Mutating an antibody Fv against Pseudomonas fluorescens CheY

The target is the chemotaxis protein CheY from Pseudomonas fluorescens: MSKKSTRILIADEQHFSRLRIERWFNQLGYYRVAPVQNLEELLSLVEYGSEPIDLLVINAALGHGKLNLLDFCLDNRQLARVMIYDGQRAHLPVITGCAQQMVHVSHAVLPELPLIQRLMALVDPLRPSVGTVISVR

The starting Fv, with VH and VL each numbered sequentially: VH: QVQLQQPGAELVKPGASVKLSCKASGYTFTKYDMHWVKQRPGRGLEWIGRIHTEVGYTAYNEKFKSKATLQVDKPSSTAYMQLSSLTSEDSAVYYCARHHRGRFHYFDYWGQGTTLTVSS VL: QAVVTQESALTTSPGETVTLTCRSSTGAVTAGHYPNWVQEKPDHLFTGLIGGASNRVPGVPARFSGSLIGDKAALTITGGQTEDEAIYFCALVYDDLWVFGGGTKLTVL

Computed backbone of the complex, before any changes:
Amino acid sequence: MSKKSTRILIADEQHFSRLRIERWFNQLGYYRVAPVQNLEELLSLVEYGSEPIDLLVINAALGHGKLNLLDFCLDNRQLARVMIYDGQRAHLPVITGCAQQMVHVSHAVLPELPLIQRLMALVDPLRPSVGTVISVR
Amino acid sequence: QVQLQQPGAELVKPGASVKLSCKASGYTFTKYDMHWVKQRPGRGLEWIGRIHTEVGYTAYNEKFKSKATLQVDKPSSTAYMQLSSLTSEDSAVYYCARHHRGRFHYFDYWGQGTTLTVSS
Amino acid sequence: QAVVTQESALTTSPGETVTLTCRSSTGAVTAGHYPNWVQEKPDHLFTGLIGGASNRVPGVPARFSGSLIGDKAALTITGGQTEDEAIYFCALVYDDLWVFGGGTKLTVL
């Protein structure tokens, strides 16, 4: 998966939060990043969008009281990986991400660059260079 | 067994409202959207609208925005369509249809339809 | 607004392959229209066959296949059977609003 083709959604009601998170992704070379401001828009993009979403970064508050966010994320095949932040406000447990865990939950109020870097190592893992041969000398 | 149960017939007078029901069984109701479709003889199918059964969001065909109102009752696994200000043009068979959300979007199970007759 | 157009009628024979098509008035049919195929048998018996252009609904016989051919969605019945005599509807989505085609009456002689 190339950085150019990686599709990322950032779902949060607050514009400045979406903008700050987008800037972190841009610093890492990810530019296919779309803001989502409410639950109805999120459902339309996830359920009626034509292409899969490689990563959803979502404020836990967005779905709170309206849908079971964990079930939504686990049941939607359009979503390859999800990071839910501010999870304490929605009474979600911390769920530490790994290669086999597609839904991550952080209690961080806003994801910062170190968290996003660790997340992207799972979404877009570096491959060893198999086409580079170091001539033995 | 997935089933969508609809009343077979409804007889109503012009100007009245009617609330058509679609009771689902055999699956988790909130995991699928519910759609409503109108069929008049010789006129094929008209999509009326859909409702997201978990959150209640709706989308309507423009022709039906002022005619139809979709609702769900999650505890009873029942979808409803209310039709208002009935005229003879509303006489038709109305189906509910289950629709798989997500990447592939398919209609799979349909109710048997309710025949609505609007007559004086 | 958008009009979805299908052949009004087609005739085939048992064992033959027949292809039904579905055209959009707005231009080429794409994966983003999520082409659907639905079968209506006598006495208002509706069954979903295909969604997302090519994905069979669980339990649908393998002789039914969906595809995008040129600017159209297509339903192909390979080795058609007498019980396949039915009306076949195509449906397309436009920004989460669905539109059904007029239906194709398939006669199997």
């Amino acid at each position: 998966m190339s950085k150019k083709s990686t599709r990322i959604l950032i779902a949060d009601e607050q514009h400045f939060s979406r903008l700050r998170i987008e800037r972190w992704f841009n610093q890492l070379g990810y530019y296919r990043v779309a803001p989502v401001q409410n639950l109805e828009e999120l459902l339309s993009l996830v359920e009626y969008g034509s292409e899969p979403i490689d990563l959803l970064v979502i404020n836990a508050a967005l779905g709170h009281g309206k849908l079971n966010l964990l079930d939504f994320c686990l049941d939607n095949r359009q979503l390859a990986r999800v990071m839910i932040y501010d999870g304490q406000r929605a009474h979600l447990p911390v769920i530490t991400g790994c290669a086999q865990q597609m839904v991550h939950v952080s209690h961080a109020v806003l994801p910062e660059l170190p968290l996003i870097q660790r997340l992207m190592a799972l979404v877009d893992p570096l491959r060893p260079s198999v086409g580079t041969v170091i001539s033995v000398r | 067994q997935v089933q969508l149960q609809q009343p077979g017939a409804e007889l109503v007078k012009p100007g009245a409202s009617v609330k058509l029901s679609c009771k689902a069984s055999g699956y988790t109701f909130t995991k699928y959207d519910m759609h409503w479709v109108k069929q008049r003889p010789g006129r094929g199918l008209e999509w009326i609208g859909r409702i997201h059964t978990e959150v209640g969001y709706t989308a309507y065909n423009e022709k039906f925005k002022s005619k139809a109102t979709l609702q769900v009752d999650k505890p009873s696994s029942t979808a409803y369509m209310q039709l208002s200000s009935l005229t003879s043009e509303d006489s038709a068979v109305y189906y509910c249809a289950r629709h798989h959300r997500g990447r592939f979007h398919y209609f799979d199970y349909w109710g048997q339809g309710t025949t609505l007759t609007v007559s004086s | 607004q958008a009009v979805v157009t299908q052949e009004s009628a087609l005739t085939t024979s048992p064992g033959e392959t027949v292809t039904l098509t579905c055209r959009s008035s707005t231009g080429a049919v794409t994966a983003g229209h999520y082409p659907n195929w639905v079968q209506e048998k006598p006495d208002h018996l509706f069954t979903g066959l295909i969604g997302g252009a090519s994905n069979r609904v669980p339990g649908v016989p393998a002789r039914f296949s969906g595809s995008l051919i040129g600017d159209k969605a297509a339903l192909t019945i390979t080795g058609g059977q007498t019980e396949d005599e039915a009306i076949y509807f195509c449906a397309l989505v436009y920004d989460d609003l669905w539109v059904f085609g007029g239906g194709t009456k398939l006669t199997v002689l």

All structures and effects described here come from computation, and none from experiment.

1. The round tests VH R50F/V55Q/R101N. VH Arg50 hydrogen-bonds to and lies against target Tyr48, VH Val55 contacts target Lys66 and Leu67, and VH Arg101 rests on target Glu47. For this combination, predicted binding to the target is far lower. No reliable bound structure emerges, so the loss cannot be traced to one contact, though removing two positive charges near an acidic helix may contribute. The starting design remains the incumbent.

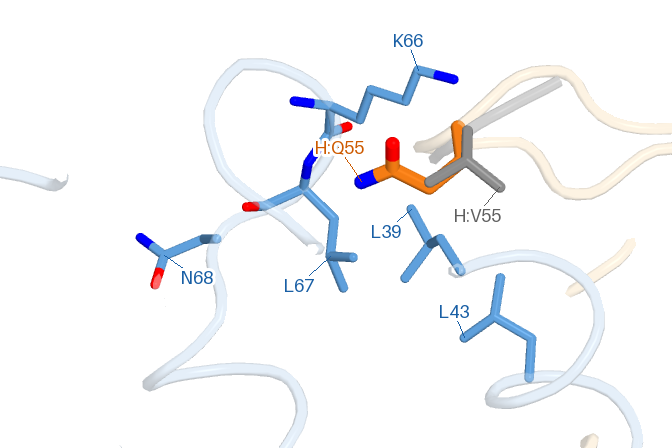
VH V55Q overlaid on the incumbent's pose, with the old side chain gray, the new one orange, and target Leu39, Leu43, Lys66, Leu67 and Asn68 blue. Here and below, any dashes link polar atoms that lie close in one sampled model; only those that persist from model to model count as bonds in the text.

2. The mutations are VH Y57P and VL Y34I. VH Tyr57 covers target Leu39, Glu40 and Leu43 and hydrogen-bonds to target Lys66, while VL Tyr34 contacts target Tyr48 and bonds to the target Gly49 backbone. Within the binder, this change does not appreciably alter predicted affinity, and it is not kept. Both new side chains only graze the target, but VH Asp33 picks up target Tyr48 and VH His52 reaches target Leu43, which may compensate.

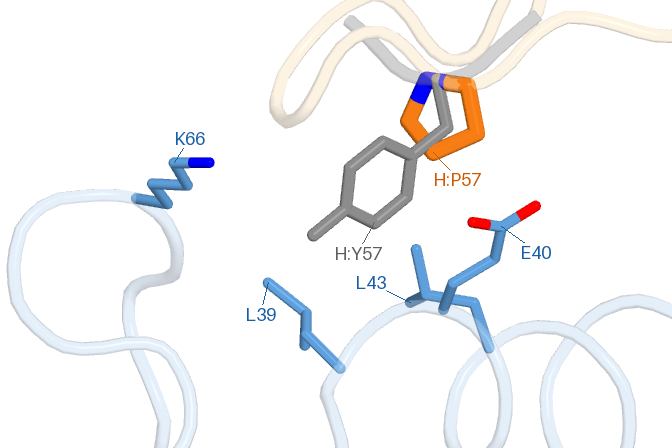
VH Y57P beside target Leu39, Glu40, Leu43 and Lys66.

3. In VH K31Y/G102F, the original lysine forms a salt bridge with target Asp75, and the glycine brushes target Glu47 and Asn76. Compared with the incumbent, the pair produces much looser predicted binding. The variant cannot be placed with confidence. Losing the salt bridge or forcing a ring into a glycine's space could each be responsible.

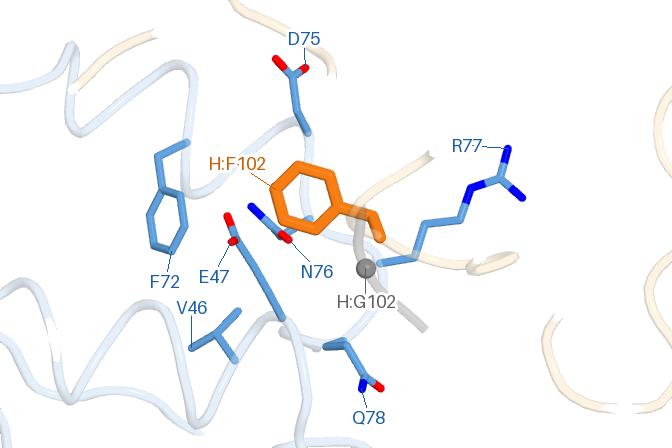
VH G102F overlaid on the incumbent's pose, near target Glu47, Phe72, Asp75 and Asn76.

4. VH D33E/H35W is combined with VL G32N. VH Asp33 sits near the like charge of target Glu47, while VH His35 and VL Gly32 lightly touch target Tyr48 and Ser50, respectively. For this variant, the computed strength of binding shrinks sharply. Its geometry is uncertain, but a longer acid might worsen the repulsion, and tryptophan might crowd target Tyr48.

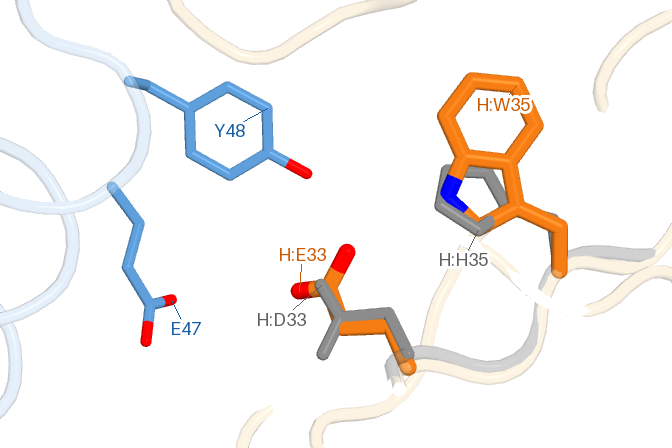
VH D33E/H35W overlaid on the incumbent's pose, with target Glu47 and Tyr48.

5. VH H52D/R103L replaces a histidine hydrogen-bonded to target Glu47 and an arginine lying against target Gln78. For this pair, modelled binding to the target is much lower. There is no dependable structure to inspect, but an aspartate facing target Glu47 would plausibly turn a hydrogen bond into repulsion.

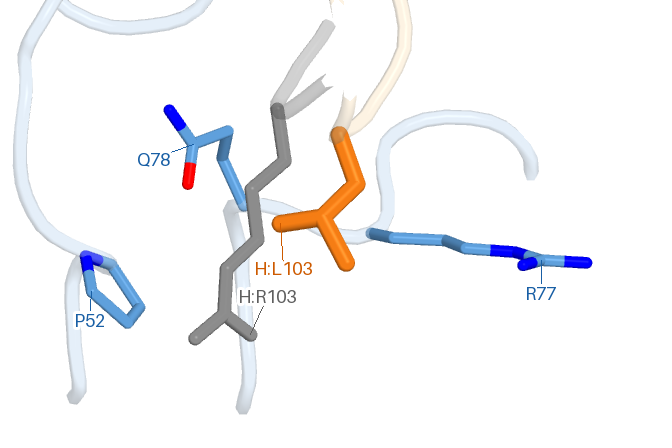
VH R103L overlaid on the incumbent's pose, near target Pro52, Arg77 and Gln78.

6. VH H52Y/E54W changes the same histidine, along with a glutamate that contacts target Leu67 and hydrogen-bonds to the target Asn68 backbone. Within the binder, the change greatly decreases predicted affinity. The binding mode is unresolved, and two large rings may simply not fit where these polar contacts were.

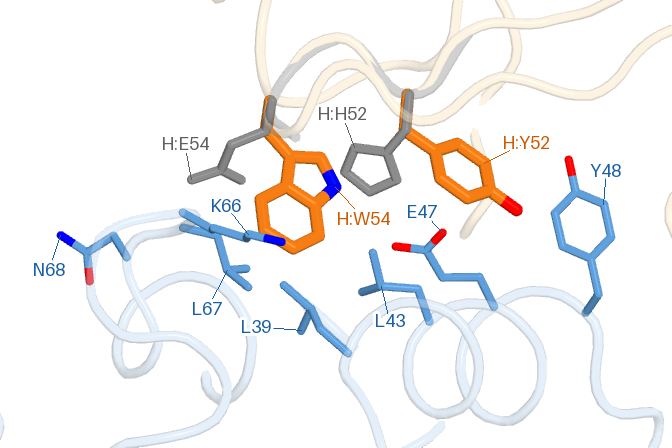
VH H52Y/E54W overlaid on the incumbent's pose, among target Leu43, Glu47, Leu67 and Asn68.

7. VH K31Q/R50W acts on the lysine paired with target Asp75 and the arginine bonded to target Tyr48. Compared with the incumbent, it produces far looser binding in the prediction. No trustworthy complex results. Glutamine cannot supply the lysine's charge, though the bulky tryptophan could matter just as much.

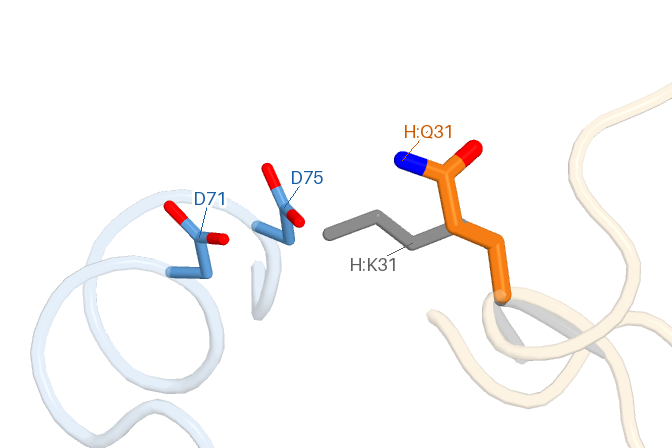
VH K31Q overlaid on the incumbent's pose, with target Asp71 and Asp75.

8. VL D96V replaces an aspartate that rests against target Tyr48. For this variant, the predicted strength of binding grows, and it becomes the incumbent. Valine keeps the ring contact, while VH Arg50 loses both its packing and its hydrogen bond with target Tyr48. A likely reason for the gain is that a short carboxylate pays to shed water beside the ring without finding a polar partner on the target.

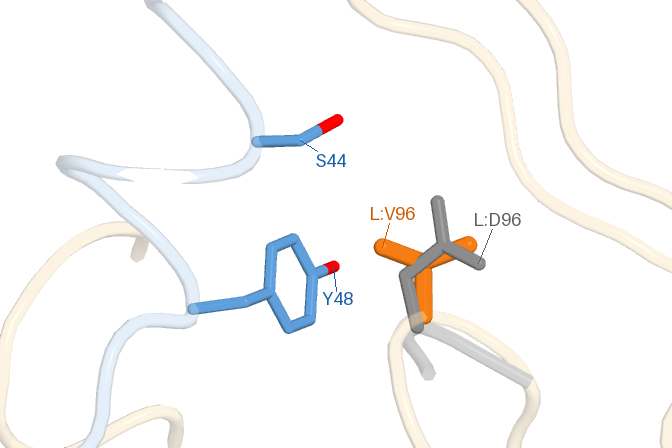
VL D96V beside target Ser44 and Tyr48.

9. VH R103Y comes with VL G32Q. In the incumbent, the arginine only skims target Gln78, and the glycine skims target Ser50. For this pair, predicted binding to the target is roughly steady, so the incumbent stays. The tyrosine settles against target Arg77 and the glutamine against target Ser50, but these added loop contacts apparently bring little net benefit.

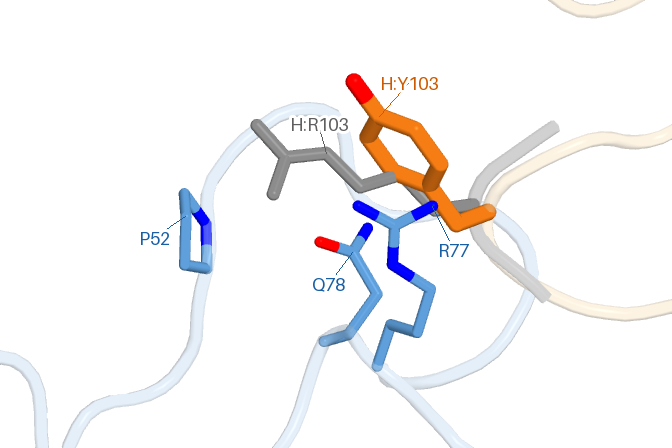
VH R103Y near target Pro52, Arg77 and Gln78.

10. VH K31Y/D33M replaces the lysine, now bridging target Asp71 and Asp75, and the aspartate beside target Glu47. Within the binder, this change decreases computed affinity steeply. The model finds no convincing placement. Any relief of repulsion seems outweighed, perhaps by the lost salt bridges or by the larger side chains.

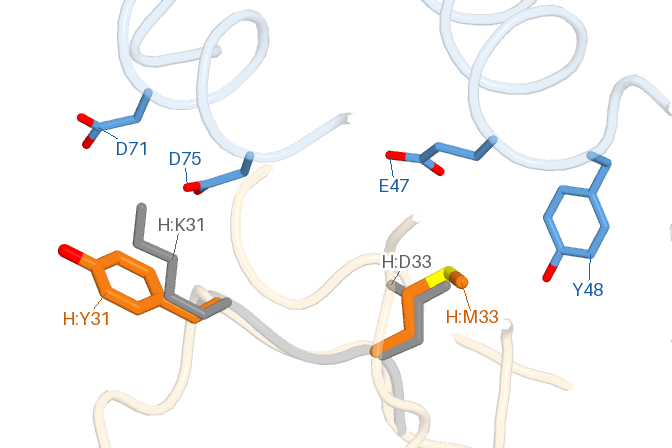
VH K31Y/D33M overlaid on the incumbent's pose, with target Glu47, Tyr48, Asp71 and Asp75.

11. VH V55E/G102R changes the valine against target Lys66 and Leu67 and the glycine grazing target Asn76. Relative to the incumbent, it produces much looser predicted binding. The new contacts cannot be established, but both mutations put a longer, charged side chain where room may be limited.

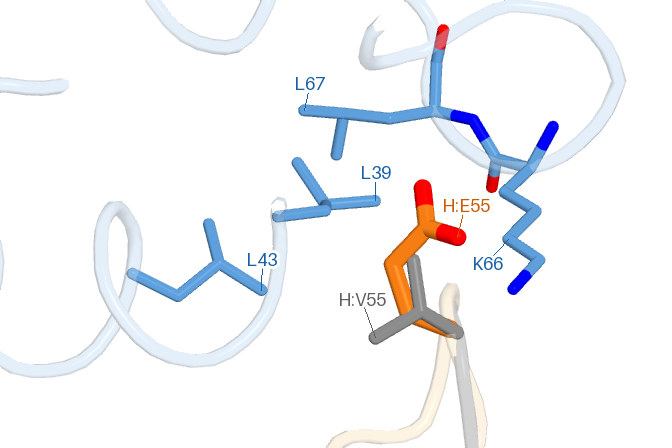
VH V55E overlaid on the incumbent's pose, near target Leu39, Leu43, Lys66 and Leu67.

12. In VL Y34R/V93A, the incumbent's tyrosine hydrogen-bonds to target Gln78 and the target Gly49 backbone, and its valine contacts target Tyr48. For this variant, the expected strength of binding shrinks. The arginine bonds to the target Tyr48 backbone, the alanine makes no lasting contact, and VH His105 loses its bond to the target Glu47 backbone. VH Asp33 and VH Arg50 gain contacts with target Tyr48, apparently too little to compensate.

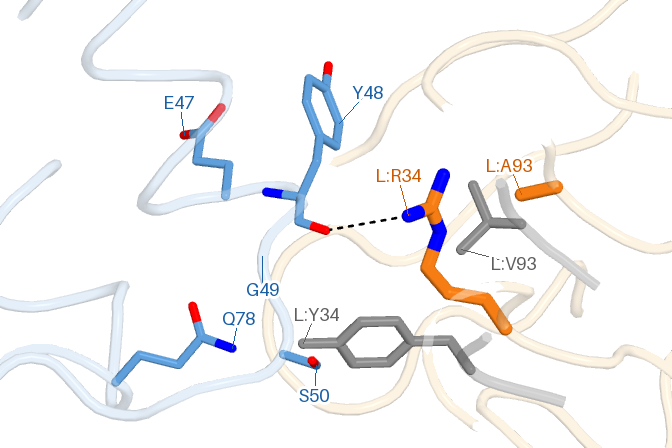
VL Y34R/V93A with target Glu47, Tyr48, Gly49, Ser50 and Gln78.

13. VH E54G replaces the glutamate that lies on target Leu67 and bonds to the target Asn68 backbone. For this mutation, predicted binding to the target is lower. Glycine merely brushes target Lys66, and VH Lys31 loses its salt bridge to target Asp71. In this background, the glutamate probably helps anchor that edge of the interface.

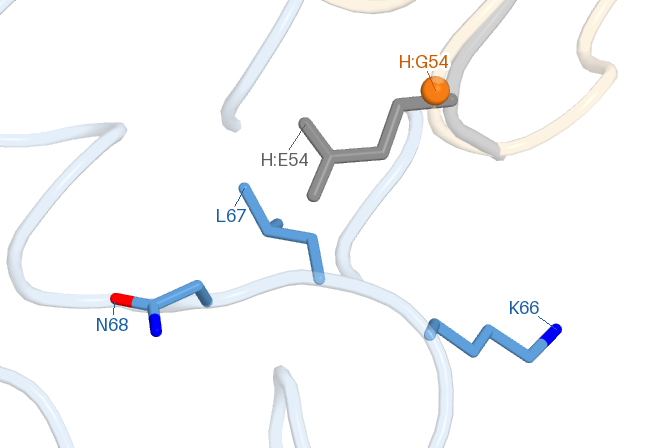
VH E54G beside target Lys66, Leu67 and Asn68.

14. VH V55P is combined with VL Y34W/V93I. VH Val55 contacts target Lys66 and Leu67, VL Tyr34 bonds to target Gly49 and Gln78, and VL Val93 touches target Tyr48. Within the binder, the change strongly decreases modelled affinity. With no reliable structure, the cause is open: proline may distort CDR-H2, or the larger VL residues may crowd the target.

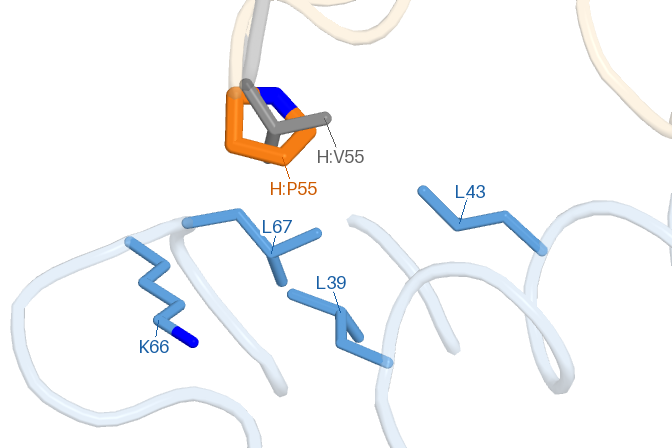
VH V55P near target Leu39, Leu43, Lys66 and Leu67.

15. VH V55A/Y57F changes the valine on target Lys66 and Leu67 and the tyrosine across target Leu39, Glu40 and Leu43. Compared with the incumbent, the pair produces tighter predicted binding, and both mutations are carried forward. Alanine retains target Lys66, and phenylalanine covers the same patch as tyrosine. No new contact explains the gain, although a ring without a hydroxyl may suit the leucines, and a smaller neighbor may ease the fit.

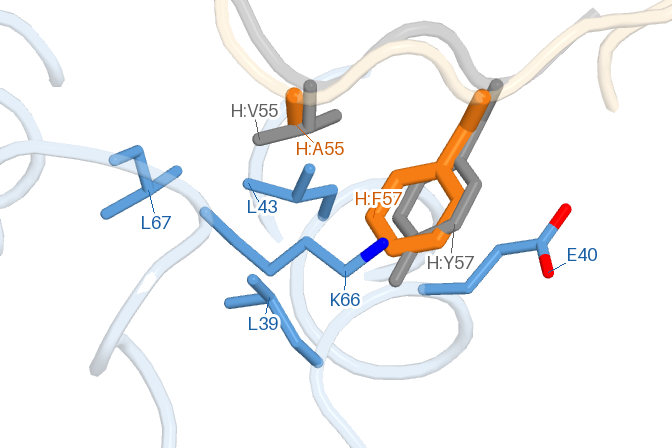
VH V55A/Y57F with target Leu39, Glu40, Leu43, Lys66 and Leu67.

16. VH E54G/H100R is combined with VL V96E. VH Glu54 still engages target Leu67 and Asn68, VH His100 has no consistent target contact, and VL Val96 rests on target Tyr48. For this variant, the predicted strength of binding grows, making it the incumbent. VH Arg100 forms a salt bridge with target Asp75 as VH Lys31 loses its own. VL Glu96 lies against target Tyr48 and Ser44 and hydrogen-bonds to the serine, which the original aspartate was perhaps too short to reach. VH Gly54 only grazes target Gly65 and Lys66. Elsewhere, framework VH Lys74 bonds to the target Gly65 backbone, VH Arg103 gains a backbone-to-backbone bond with target Asp75 and contact with target Arg77, and VL Trp98 leaves target Tyr48. Since VH E54G alone was unfavorable in an earlier background, the other two mutations may supply the gain, but neither is isolated.

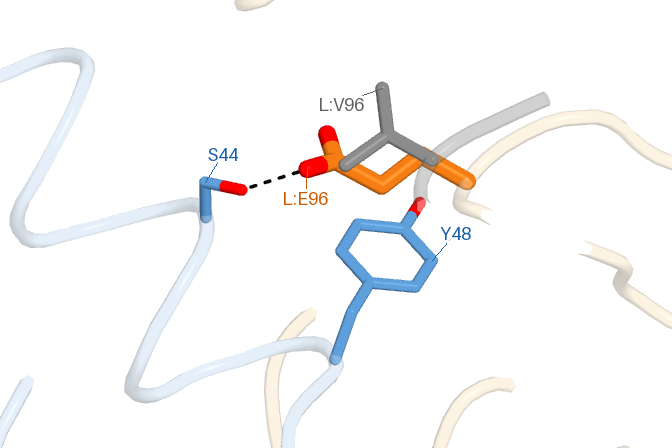
VL V96E beside target Ser44 and Tyr48.

17. VH F57Y/G102S changes the phenylalanine on target Leu39, Glu40 and Leu43 and the glycine that skims target Glu47, Asp75 and Asn76. For this pair, predicted binding to the target is far lower. The tyrosine adds a hydrogen bond to target Lys66 and the serine adds one to target Asn76, yet VH Phe104 loses contact with target Asp75. Earlier incumbents tolerate the tyrosine, so serine disturbing CDR-H3 is the likelier cause, though the two are not separated.

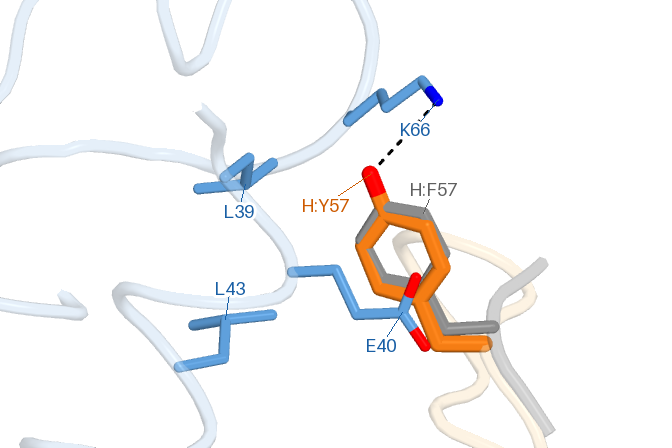
VH F57Y beside target Leu39, Glu40, Leu43 and Lys66.

The best design comes from round 16 and is predicted to bind far better than the start. It carries VH E54G/V55A/Y57F/H100R and VL D96E: VH: QVQLQQPGAELVKPGASVKLSCKASGYTFTKYDMHWVKQRPGRGLEWIGRIHTGAGFTAYNEKFKSKATLQVDKPSSTAYMQLSSLTSEDSAVYYCARHRRGRFHYFDYWGQGTTLTVSS VL: QAVVTQESALTTSPGETVTLTCRSSTGAVTAGHYPNWVQEKPDHLFTGLIGGASNRVPGVPARFSGSLIGDKAALTITGGQTEDEAIYFCALVYDELWVFGGGTKLTVL

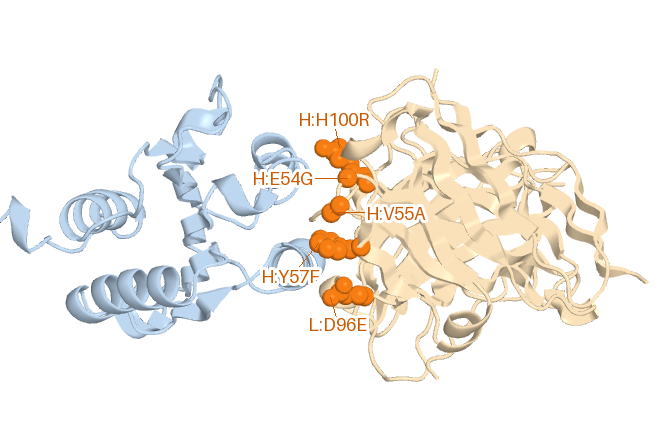
The whole final complex, with the target pale blue, the binder pale orange and side chains that differ from the start as orange spheres.

The predictions favor a binder that holds three patches on CheY. Around target Glu47 and Tyr48, VH Arg101, VH His105, VL Tyr34 and VL Val93 provide packing and hydrogen bonds to the target backbone. There, VL position 96 is better served by valine, or by a glutamate reaching target Ser44, than by aspartate. Over target Leu39, Leu43 and Lys66, the favored combination is an aromatic VH Phe57, a small VH Ala55 and the original VH His52. At target Asp75, every incumbent supplies a positive charge, first VH Lys31 and then VH Arg100, supported in the best design by VH Arg103 and VH Phe104.

The predictions argue against replacing VH Gly102, putting long polar residues or proline at VH position 55, placing an acid or a larger ring at VH position 52, and leaving target Asp75 without a charged partner. These cautions all come from combined mutations, so each is an inference. Extra contacts alone are a poor guide here, since a variant can gain hydrogen bonds and still be predicted to bind much more weakly.